# Antibody mutations against a DUF1376 domain-containing protein

The target was a DUF1376 domain-containing protein from Gammaproteobacteria: MSSVSPDALHPLPEPLTPTDCDLSTFAFMPLDVQRLLTSETWVLGSGDERAAAMTLWLASWHQVPAASVPDNDRMLAHLSQCARWDKVKAHVLRGWVKCSDGRLYHPVVAEKALESWVEKLLNAISGATGNARRWGVEVVAADRKLTQ

The starting antibody Fv, with its heavy chain (HC) and light chain (LC) each numbered sequentially, was: VH: EVQLQQSGPELVQPGASVKISCKTSGYTFEYYYSHWVKQSHGKSLEWIGGIRDDDGATSYKQSFKDKATLTVDKSSSTAYMELNSLTSEDSAVYYCATNAYVYWGQGTLVTVSA VL: DILLTQSPAILSVSPGERVSFSCRASQSIGFALHWFQQRINGSPRLLIEYATISASGIPSRFSGSGSGTDFTLTINSVESEDIADYYCQQKNSVLSTFGSGTKLEIK

The predicted pose of the binder on its target:
Amino acid sequence: MSSVSPDALHPLPEPLTPTDCDLSTFAFMPLDVQRLLTSETWVLGSGDERAAAMTLWLASWHQVPAASVPDNDRMLAHLSQCARWDKVKAHVLRGWVKCSDGRLYHPVVAEKALESWVEKLLNAISGATGNARRWGVEVVAADRKLTQ
Amino acid sequence: EVQLQQSGPELVQPGASVKISCKTSGYTFEYYYSHWVKQSHGKSLEWIGGIRDDDGATSYKQSFKDKATLTVDKSSSTAYMELNSLTSEDSAVYYCATNAYVYWGQGTLVTVSA
Amino acid sequence: DILLTQSPAILSVSPGERVSFSCRASQSIGFALHWFQQRINGSPRLLIEYATISASGIPSRFSGSGSGTDFTLTINSVESEDIADYYCQQKNSVLSTFGSGTKLEIK
């Protein structure tokens, strides 16, 4: 059972990014500086907890779907690059959401991943435009001046 | 089953201090943030501050920095909030909440009578 | 500070009706919007987290939608036990703020 959210008797939420959300060609992950610096993770975290949390966010950026990681303690320890994963994981995994595909998603990283993925689809043009409009209207439109 | 049990209602005079406790039971894992929230009669909820139960790290809303002091006793799984220099504006129900606001205490009514 | 504006202040409906609660944020908060129910003399109860994700044990008639600045809580078919105040909360930062609330009444 994940430490992030219970999956007891209720349907798990749908994945927060599309199943084909692949940002492996995006070398830069956007960060909202003030949002990060004032977050619970940062304000209430130790140095080791902050480092493991950031590493896991960065690792999730190039997962497919983007913003997700496996719900597997050994894999999480590996992706976090933290020698003392058991010591930091309770703090680091707060705010991650288990979804119906069995993976953990970080909602804030997912917001940025969707913005980047919509831009990727718009650059590819045609059929992707319809898909980008569906996802982008709910997530990206508030942060960009691009049309909805 | 996780339960947060808060200390009972307080009737106090202006200028006094009060210390509210919040004991967590049924949770066997390492630590959580204890958040404290004020609800004045007929009004919304207002975040006061939060504290980690393992090392005592705190964060406060600026307006409460001189009003509230948060502490924890990890050995008893009890968080505390002390309110000082009470005025009638401090009369409210005060809640503790943990695990990203999934678990809430029953609330503690503080009444400051003139 | 991020301000949350809830409307209307009071919703009065008959059992079985569909109702929607509105919450608007003063700036974009992405999905960092959460919904709570508070019955008379009760503690707040988490209903929806991250705008759309139902908390454990919450009846399926509750759902959330929206992102950025405009968010909606919906009860698909109101029951008498749903009489309560409903609050939105943002956790875009550790300095959490709550909306002013919407009271749900049953006619």
């Amino acid at each position: 059972m994940s430490s992030v959210s219970p999956d007891a008797l209720h349907p798990l939420p749908e994945p927060l990014t599309p199943t084909d959300c692949d940002l492996s060609t995006f070398a830069f992950m956007p960060l909202d500086v003030q949002r990060l610096l004032t977050s619970e993770t940062w304000v209430l975290g130790s140095g080791d907890e902050r480092a493991a949390a950031m590493t896991l966010w960065l690792a999730s950026w190039h997962q497919v779907p983007a913003a997700s990681v496996p719900d597997n303690d050994r894999m999480l320890a590996h992706l976090s690059q933290c020698a003392r994963w058991d010591k930091v994981k309770a703090h680091v995994l707060r705010g991650w959401v288990k979804c119906s595909d069995g993976r953990l998603y970080h909602p804030v990283v997912a917001e940025k991943a969707l913005e980047s993925w919509v831009e990727k689809l718009l650059n590819a043009i045609s059929g992707a435009t319809g898909n980008a409009r569906r996802w982008g209207v709910e997530v990206v439109a508030a942060d960009r001046k691009l049309t909805q | 089953e996780v339960q947060l049990q808060q200390s009972g209602p307080e009737l106090v005079q202006p200028g006094a201090s009060v210390k509210i406790s919040c004991k967590t039971s049924g949770y066997t894992f390492e630590y959580y943030y204890s958040h404290w929230v004020k609800q004045s009669h007929g009004k919304s909820l207002e975040w006061i501050g939060g504290i980690r139960d393992d090392d005592g790290a705190t964060s406060y809303k600026q307006s409460f920095k001189d009003k509230a002091t948060l502490t924890v006793d990890k050995s008893s799984s009890t968080a505390y909030m002390e309110l000082n220099s009470l005025t009638s504006e401090d009369s409210a129900v005060y809640y503790c909440a943990t695990n990203a606001y999934v678990y809430w205490g029953q609330g503690t009514l503080v009444t400051v009578s003139a | 500070d991020i301000l949350l504006t809830q409307s209307p202040a009071i919703l009065s409906v008959s059992p079985g009706e569909r109702v929607s609660f509105s919450c608007r944020a003063s700036q974009s908060i992405g999905f960092a919007l959460h919904w709570f129910q508070q019955r008379i003399n009760g503690s707040p109860r988490l209903l929806i987290e991250y705008a759309t994700i139902s908390a454990s044990g919450i009846p399926s008639r509750f759902s959330g939608s929206g992102s950025g600045t405009d968010f909606t809580l919906t009860i698909n078919s109101v029951e008498s036990e749903d009489i309560a105040d409903y609050y939105c909360q943002q956790k875009n930062s550790v300095l959490s703020t709550f909306g002013s609330g919407t009271k749900l009444e049953i006619k």

All structures and mutation effects described here were inferred by computer prediction rather than measured.

## The surface around target Glu40 and Leu44

The first candidate carried HC Y33W+S59K. In CDR-H1, HC Tyr33 had packed against target Glu40, Leu44, His91 and Arg94 and hydrogen-bonded to His91, while HC Ser59 in CDR-H2 only grazed Val43 and Leu44. (Residues without a chain label belong to the target.) The pair was predicted to weaken binding greatly, so the starting design remained the reference, the best design so far. No reliable pose emerged. Either larger side chain may have crowded the interface.

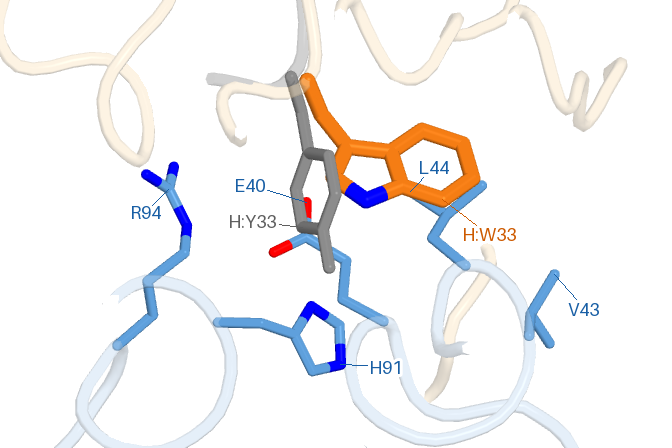
HC Y33W is overlaid on the earlier pose near target Glu40, Val43, Leu44, His91 and Arg94, with the old side chain gray, the new one orange and target residues blue. In every panel, a dashed line is a polar contact in that particular model; the text counts only contacts that most of the models share.

LC V94I changed a CDR-L3 valine that lay against Thr38, Glu40 and Val43 and made a backbone-to-backbone hydrogen bond with Thr38. With this mutation, the binder was expected to grip more tightly, and it became the reference. Isoleucine kept the hydrogen bond and packed against Glu40, Val43 and now Leu44. Its extra carbon probably extended the hydrophobic contact while preserving valine's branching next to the backbone.

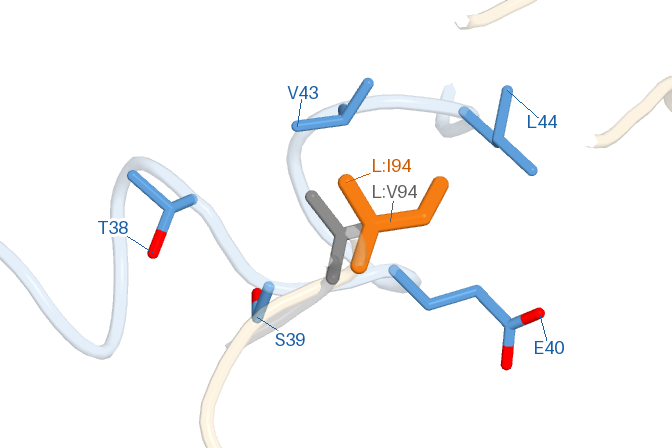
LC V94I is shown with target Thr38, Ser39, Glu40, Val43 and Leu44.

HC Y32D replaced a CDR-H1 tyrosine that had no consistent contact with the target. It likely left complex formation unaffected and was not kept. The aspartate did form a salt bridge with Arg94, but the cost of stripping water from both charges may have cancelled the gain.

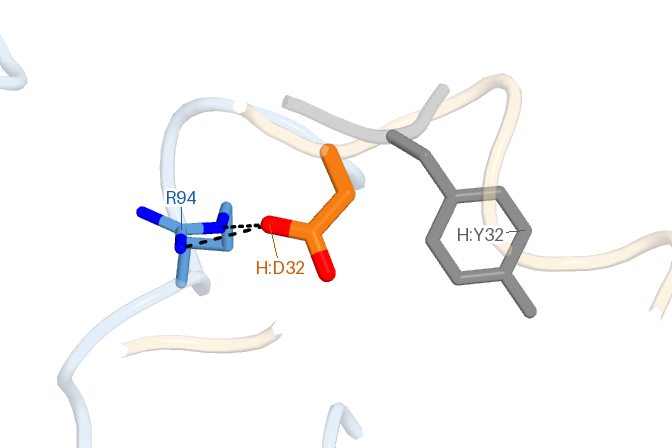
HC Y32D is shown with target Arg94.

## CDR-H2 and contacts in the other loops

In HC A57R+N99S, the old residues had only brushed the target: HC Ala57 in CDR-H2 at Leu44, and HC Asn99 in CDR-H3 at Arg94. The pair strengthened predicted binding and became the reference. HC Arg57 hydrogen-bonded to the backbone of Leu44 and Gly45 and packed against Leu44 and Ser46, whereas HC Ser99 just skimmed Glu40 and Arg94. Arginine's reach and hydrogen-bond donors plausibly suited this exposed backbone, although neither mutation was tried alone.

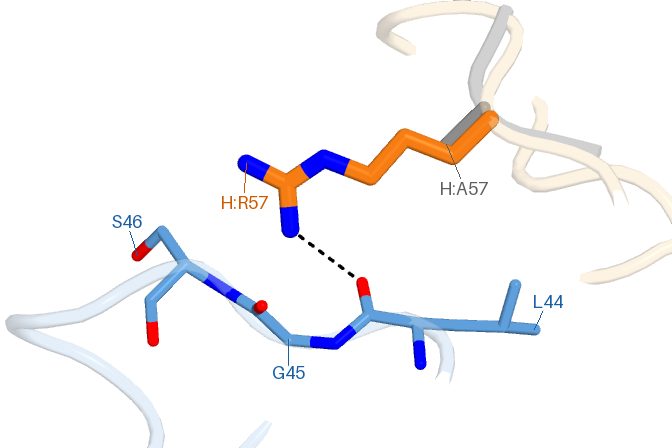
HC A57R is shown with target Leu44, Gly45 and Ser46.

HC T58S removed a methyl group from a CDR-H2 residue at the fringe of Leu44. The modelled grip was about as tight as before, and the reference stood. Serine made the same marginal contact, suggesting that the methyl contributed little.

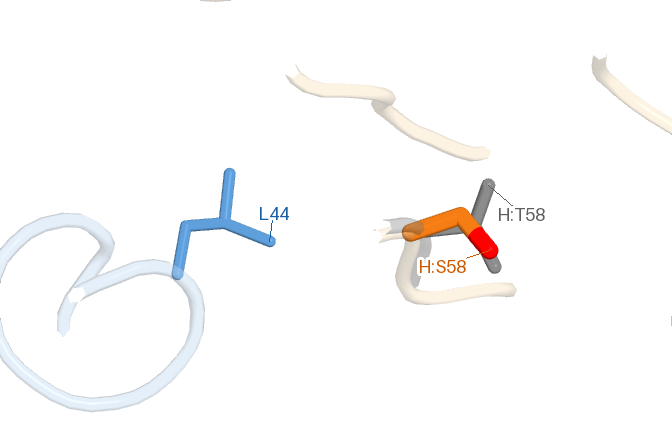
HC T58S is shown with target Leu44.

The next candidate was HC Y31S + LC N92Y. HC Tyr31 in CDR-H1 lightly touched Arg94, and LC Asn92 in CDR-L3 packed against and hydrogen-bonded to Arg35. The pair likely made little difference to complex formation and was set aside. HC Ser31 had no lasting contact, and LC Tyr50 lost its packing on Val97. LC Tyr92 still lay against Arg35 but hydrogen-bonded to target Asp32 instead, perhaps an even trade.

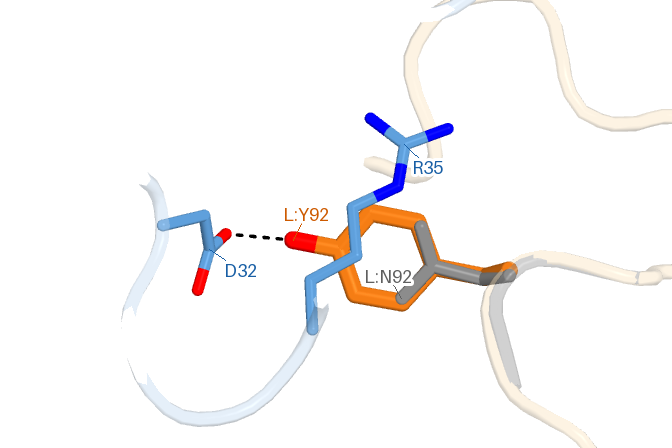
LC N92Y is shown with target Asp32 and Arg35.

## CDR-H3 and the Val43–Leu44 patch

HC S99Y put an aromatic ring in place of the serine that skimmed Glu40 and Arg94. It was predicted to weaken binding, so the serine stayed. Tyrosine found no stable partner, and distant framework hydrogen bonds disappeared, from LC Ser60 to Ala8 and from LC Phe62 to His10. The bulky ring may have shifted how the whole antibody sat.

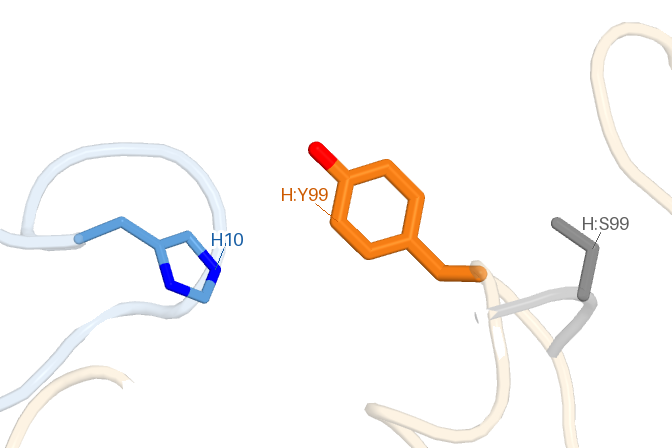
For HC S99Y, the old binder is overlaid on the new pose, with target His10 drawn.

HC S99N + LC I94L restored the original asparagine near Arg94 and swapped the isoleucine lying on Glu40, Val43 and Leu44 for its isomer. This binder was expected to hold the target far more loosely, and it was dropped. HC Asn99 made no steady contact, LC Leu94 kept the Thr38 hydrogen bond but missed Leu44, and LC Tyr50 left Val97. Leucine branches farther from the backbone and may have fitted less well, but either mutation could have contributed.

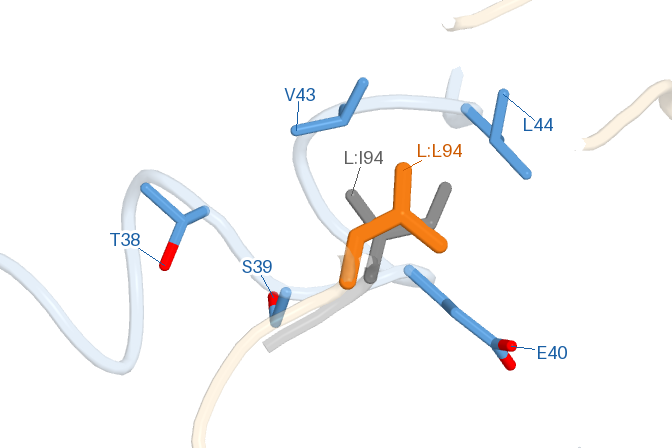
LC I94L is shown with target Thr38, Ser39, Glu40, Val43 and Leu44.

HC F29L + LC I94L paired the same isoleucine swap with a change to a CDR-H1 phenylalanine that grazed Arg94. The pair likely disfavored complex formation and was not adopted. HC Leu29 had no regular target contact, and LC Ser60 lost its hydrogen bonds to Ala8. LC Leu94 retained all of isoleucine's partners this time, so its contacts did not explain the decline. Phenylalanine at HC position 29 often supports the loop from within, a role leucine may have filled less well.

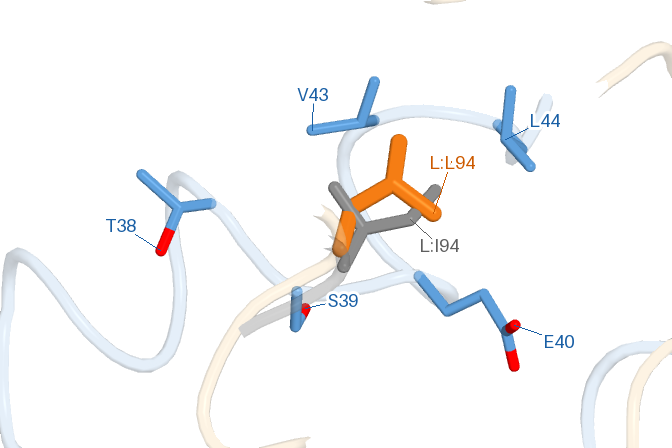
LC I94L, from the candidate with HC F29L, is shown with target Thr38, Ser39, Glu40, Val43 and Leu44.

HC Y33H + LC I94H placed histidines at two sites that both packed against Glu40 and Leu44. Predicted binding weakened sharply, and the reference was retained. HC His33 kept Leu44 and the His91 hydrogen bond but lost Glu40 and Arg94. LC His94 added a hydrogen bond to the Thr38 backbone but lost Leu44, and HC Asp54 moved near the like-charged Glu49. A polar ring at LC position 94 was plausibly a poor match for the hydrophobic patch, though its effect was not isolated.

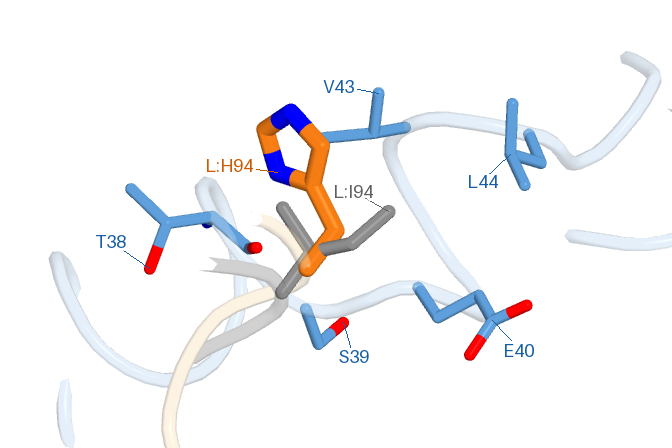
LC I94H is shown with target Thr38, Ser39, Glu40, Val43 and Leu44.

LC G30Y+I94F introduced aromatic rings at a CDR-L1 glycine bordering Glu111 and at the isoleucine on Val43 and Leu44. The expected grip was much looser, and the candidate was discarded. Its pose was too uncertain for contacts to be read. Phenylalanine may have been too bulky, or the loop may have needed glycine's flexibility.

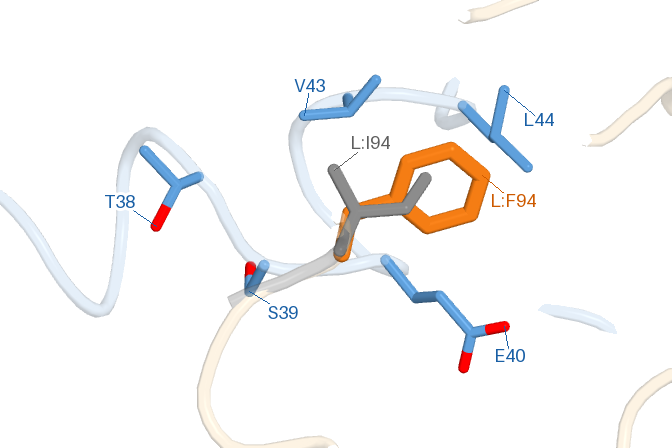
LC I94F is shown with target Thr38, Ser39, Glu40, Val43 and Leu44.

## The heavy chain facing Ala90, Arg94 and Val43

HC Y32L+T58S altered HC Tyr32, which in the current reference rested on Ala90, and HC Thr58 at the edge of Leu44. Complex formation was likely unaffected, and neither mutation was kept. HC Leu32 made no persistent contact, while HC Ser58 still grazed Leu44. The contacts of LC Tyr50 with Val97 and LC Ser60 with Ala8 also vanished, so losing these evidently did not always carry a predicted cost.

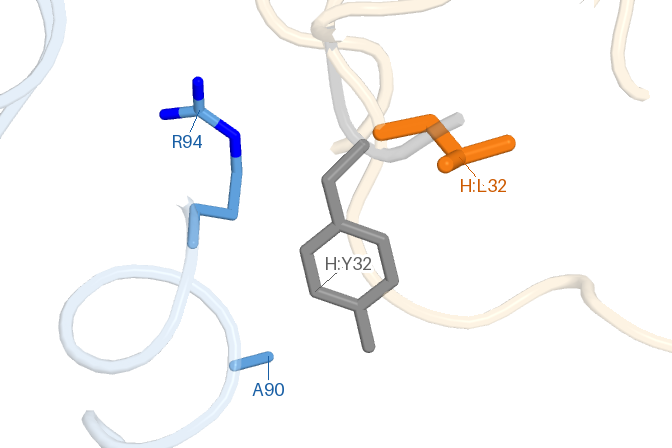
HC Y32L is shown with target Ala90 and Arg94.

HC Y32D+Y33T replaced neighboring tyrosines, the first on Ala90 and the second spanning Glu40, Leu44, His91 and Arg94. The pair was predicted to strengthen binding and became the reference. HC Asp32 formed a salt bridge with Arg94, and HC Thr33 packed against and hydrogen-bonded to Glu40, although HC Asp54 came close to Glu49. Each new side chain thus had a complementary polar partner. Since HC Y32D alone had been neutral in an earlier reference, the gain probably needed the threonine or the combination.

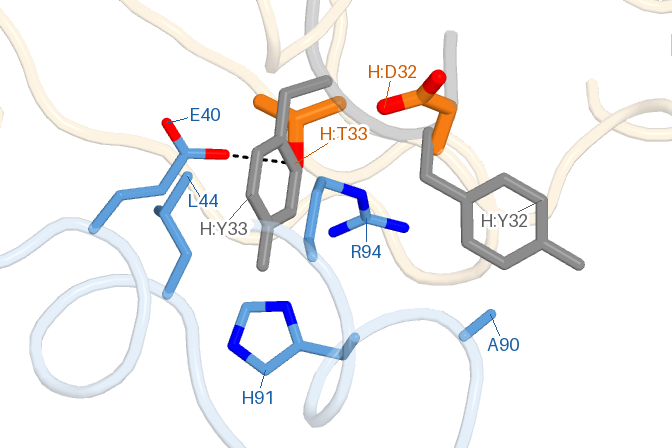
HC Y32D+Y33T is shown with target Glu40, Leu44, Ala90, His91 and Arg94.

HC S59L+S99V made two serines hydrophobic, one just touching Val43 and Leu44, the other Glu40 and Arg94. The modelled hold on the target became far looser, and both serines stayed. HC Leu59 packed against Val43, but HC Val99 found no steady partner. HC His35 lost its hydrogen bond to Glu40, and HC Asp32 ended up near that same acid. Disturbing the polar surroundings of Glu40 probably outweighed the added packing.

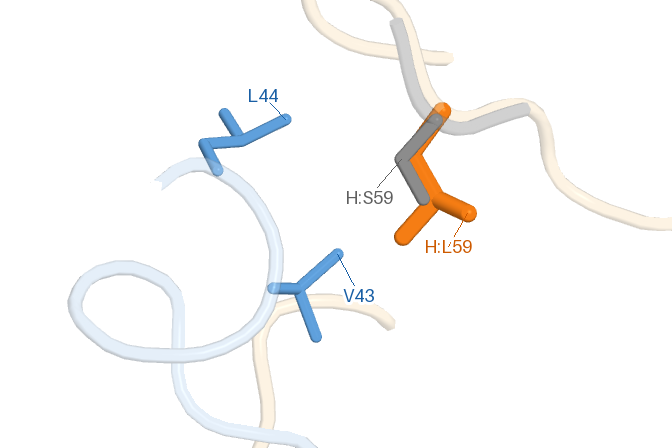
HC S59L is shown with target Val43 and Leu44.

## CDR-L1 and the two CDR3 loops

LC G30P+I94L changed the glycine beside Glu111 and the isoleucine on Val43 and Leu44. The pair likely disfavored complex formation strongly and was rejected. LC Leu94 kept isoleucine's contacts and LC Pro30 packed against Glu111, but the flanking backbone hydrogen bonds were lost, from LC Ile29 to Arg35 and from LC Phe31 to Glu111. Rigid proline may have reshaped the loop, although leucine could have shared the blame.

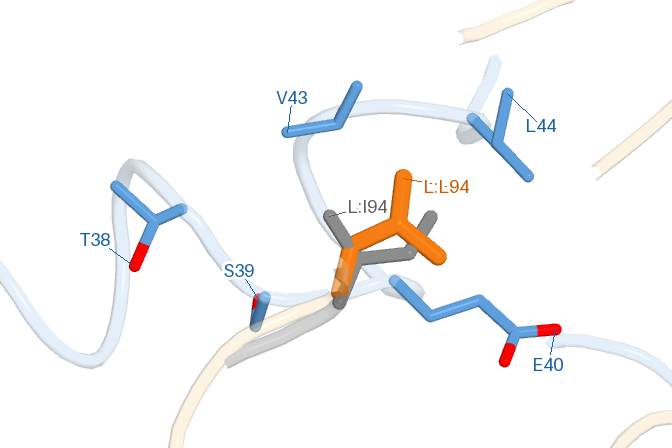
LC I94L, from the candidate with LC G30P, is shown with target Thr38, Ser39, Glu40, Val43 and Leu44.

HC A100D added a charge at a CDR-H3 alanine that had no consistent target contact. Predicted binding was essentially unchanged, and the alanine was retained. The aspartate packed against Arg94 but also approached Glu40, so attraction and repulsion may have balanced. Contacts of LC Ile29 with Arg35, LC Tyr50 with Val97 and LC Ser93 with Thr38 were lost as well.

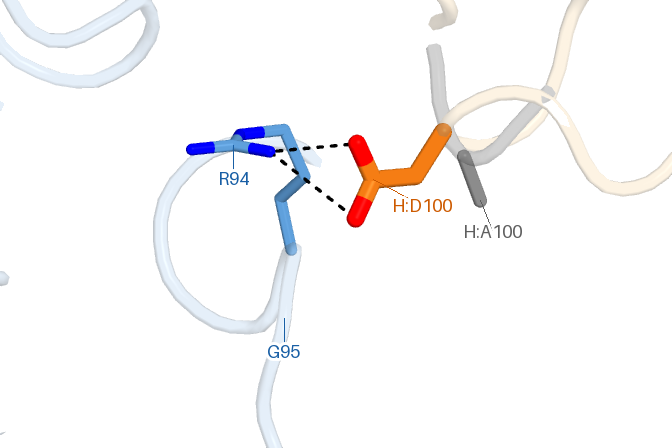
HC A100D is shown with target Arg94 and Gly95.

LC N92Y, now on its own, replaced the asparagine that lay against and hydrogen-bonded to Arg35. The binder was expected to grip about as tightly as the reference, which stayed in place. Tyrosine again packed against Arg35 and hydrogen-bonded to target Asp32, while LC Ile29 lost its bond to Arg35. The new interaction appeared only to compensate for those given up.

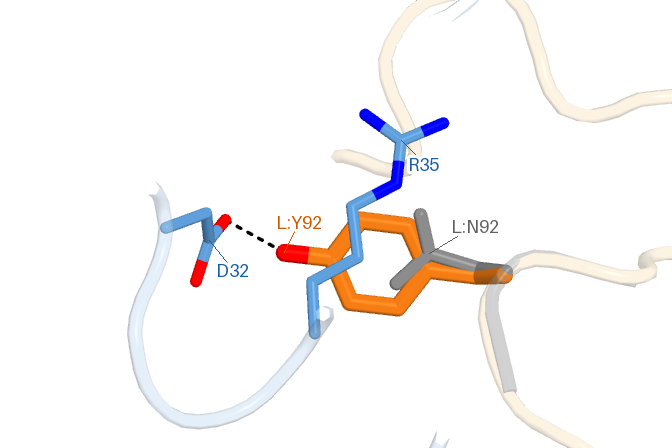
LC N92Y, as a single mutation, is shown with target Asp32 and Arg35.

## What the predictions favored against this target

The best design carried HC Y32D+Y33T+A57R+N99S and LC V94I. It had a confidently modelled interface and was predicted to bind far better than the starting antibody. Its sequence was: VH: EVQLQQSGPELVQPGASVKISCKTSGYTFEYDTSHWVKQSHGKSLEWIGGIRDDDGRTSYKQSFKDKATLTVDKSSSTAYMELNSLTSEDSAVYYCATSAYVYWGQGTLVTVSA VL: DILLTQSPAILSVSPGERVSFSCRASQSIGFALHWFQQRINGSPRLLIEYATISASGIPSRFSGSGSGTDFTLTINSVESEDIADYYCQQKNSILSTFGSGTKLEIK

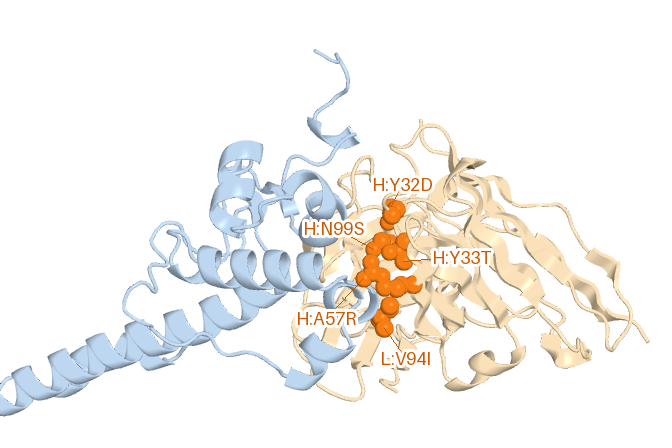
The whole final complex is shown with the target pale blue, the binder pale orange and the side chains that differ from the start as orange spheres.

The predictions favored hydrophobic packing on Val43 and Leu44, surrounded by matched polar contacts. Isoleucine at LC position 94 was the only gain traced to a single mutation. On the heavy chain, the favored arrangement was an acid at position 32 facing Arg94, with hydrogen-bonding HC Thr33 and HC His35 facing Glu40. HC Arg52 and HC Arg57 bonded to the target backbone at Leu44 and Gly45, respectively, and both formed salt bridges with Glu49 in the final model.

The light chain completed the interface. LC Tyr50 and LC Ile53 supplied nonpolar packing around Val97, while LC Ser54 and the nearby framework held His10. Either asparagine or tyrosine served at LC position 92, against Arg35.

The predictions argued for keeping a small serine at HC position 99 and glycine at LC position 30. They argued against leucine, histidine or phenylalanine at LC position 94, tryptophan or histidine at HC position 33, and longer side chains at HC position 59. Apart from HC S99Y, these warnings came from paired mutations, so they identified combinations to avoid more firmly than individual residues.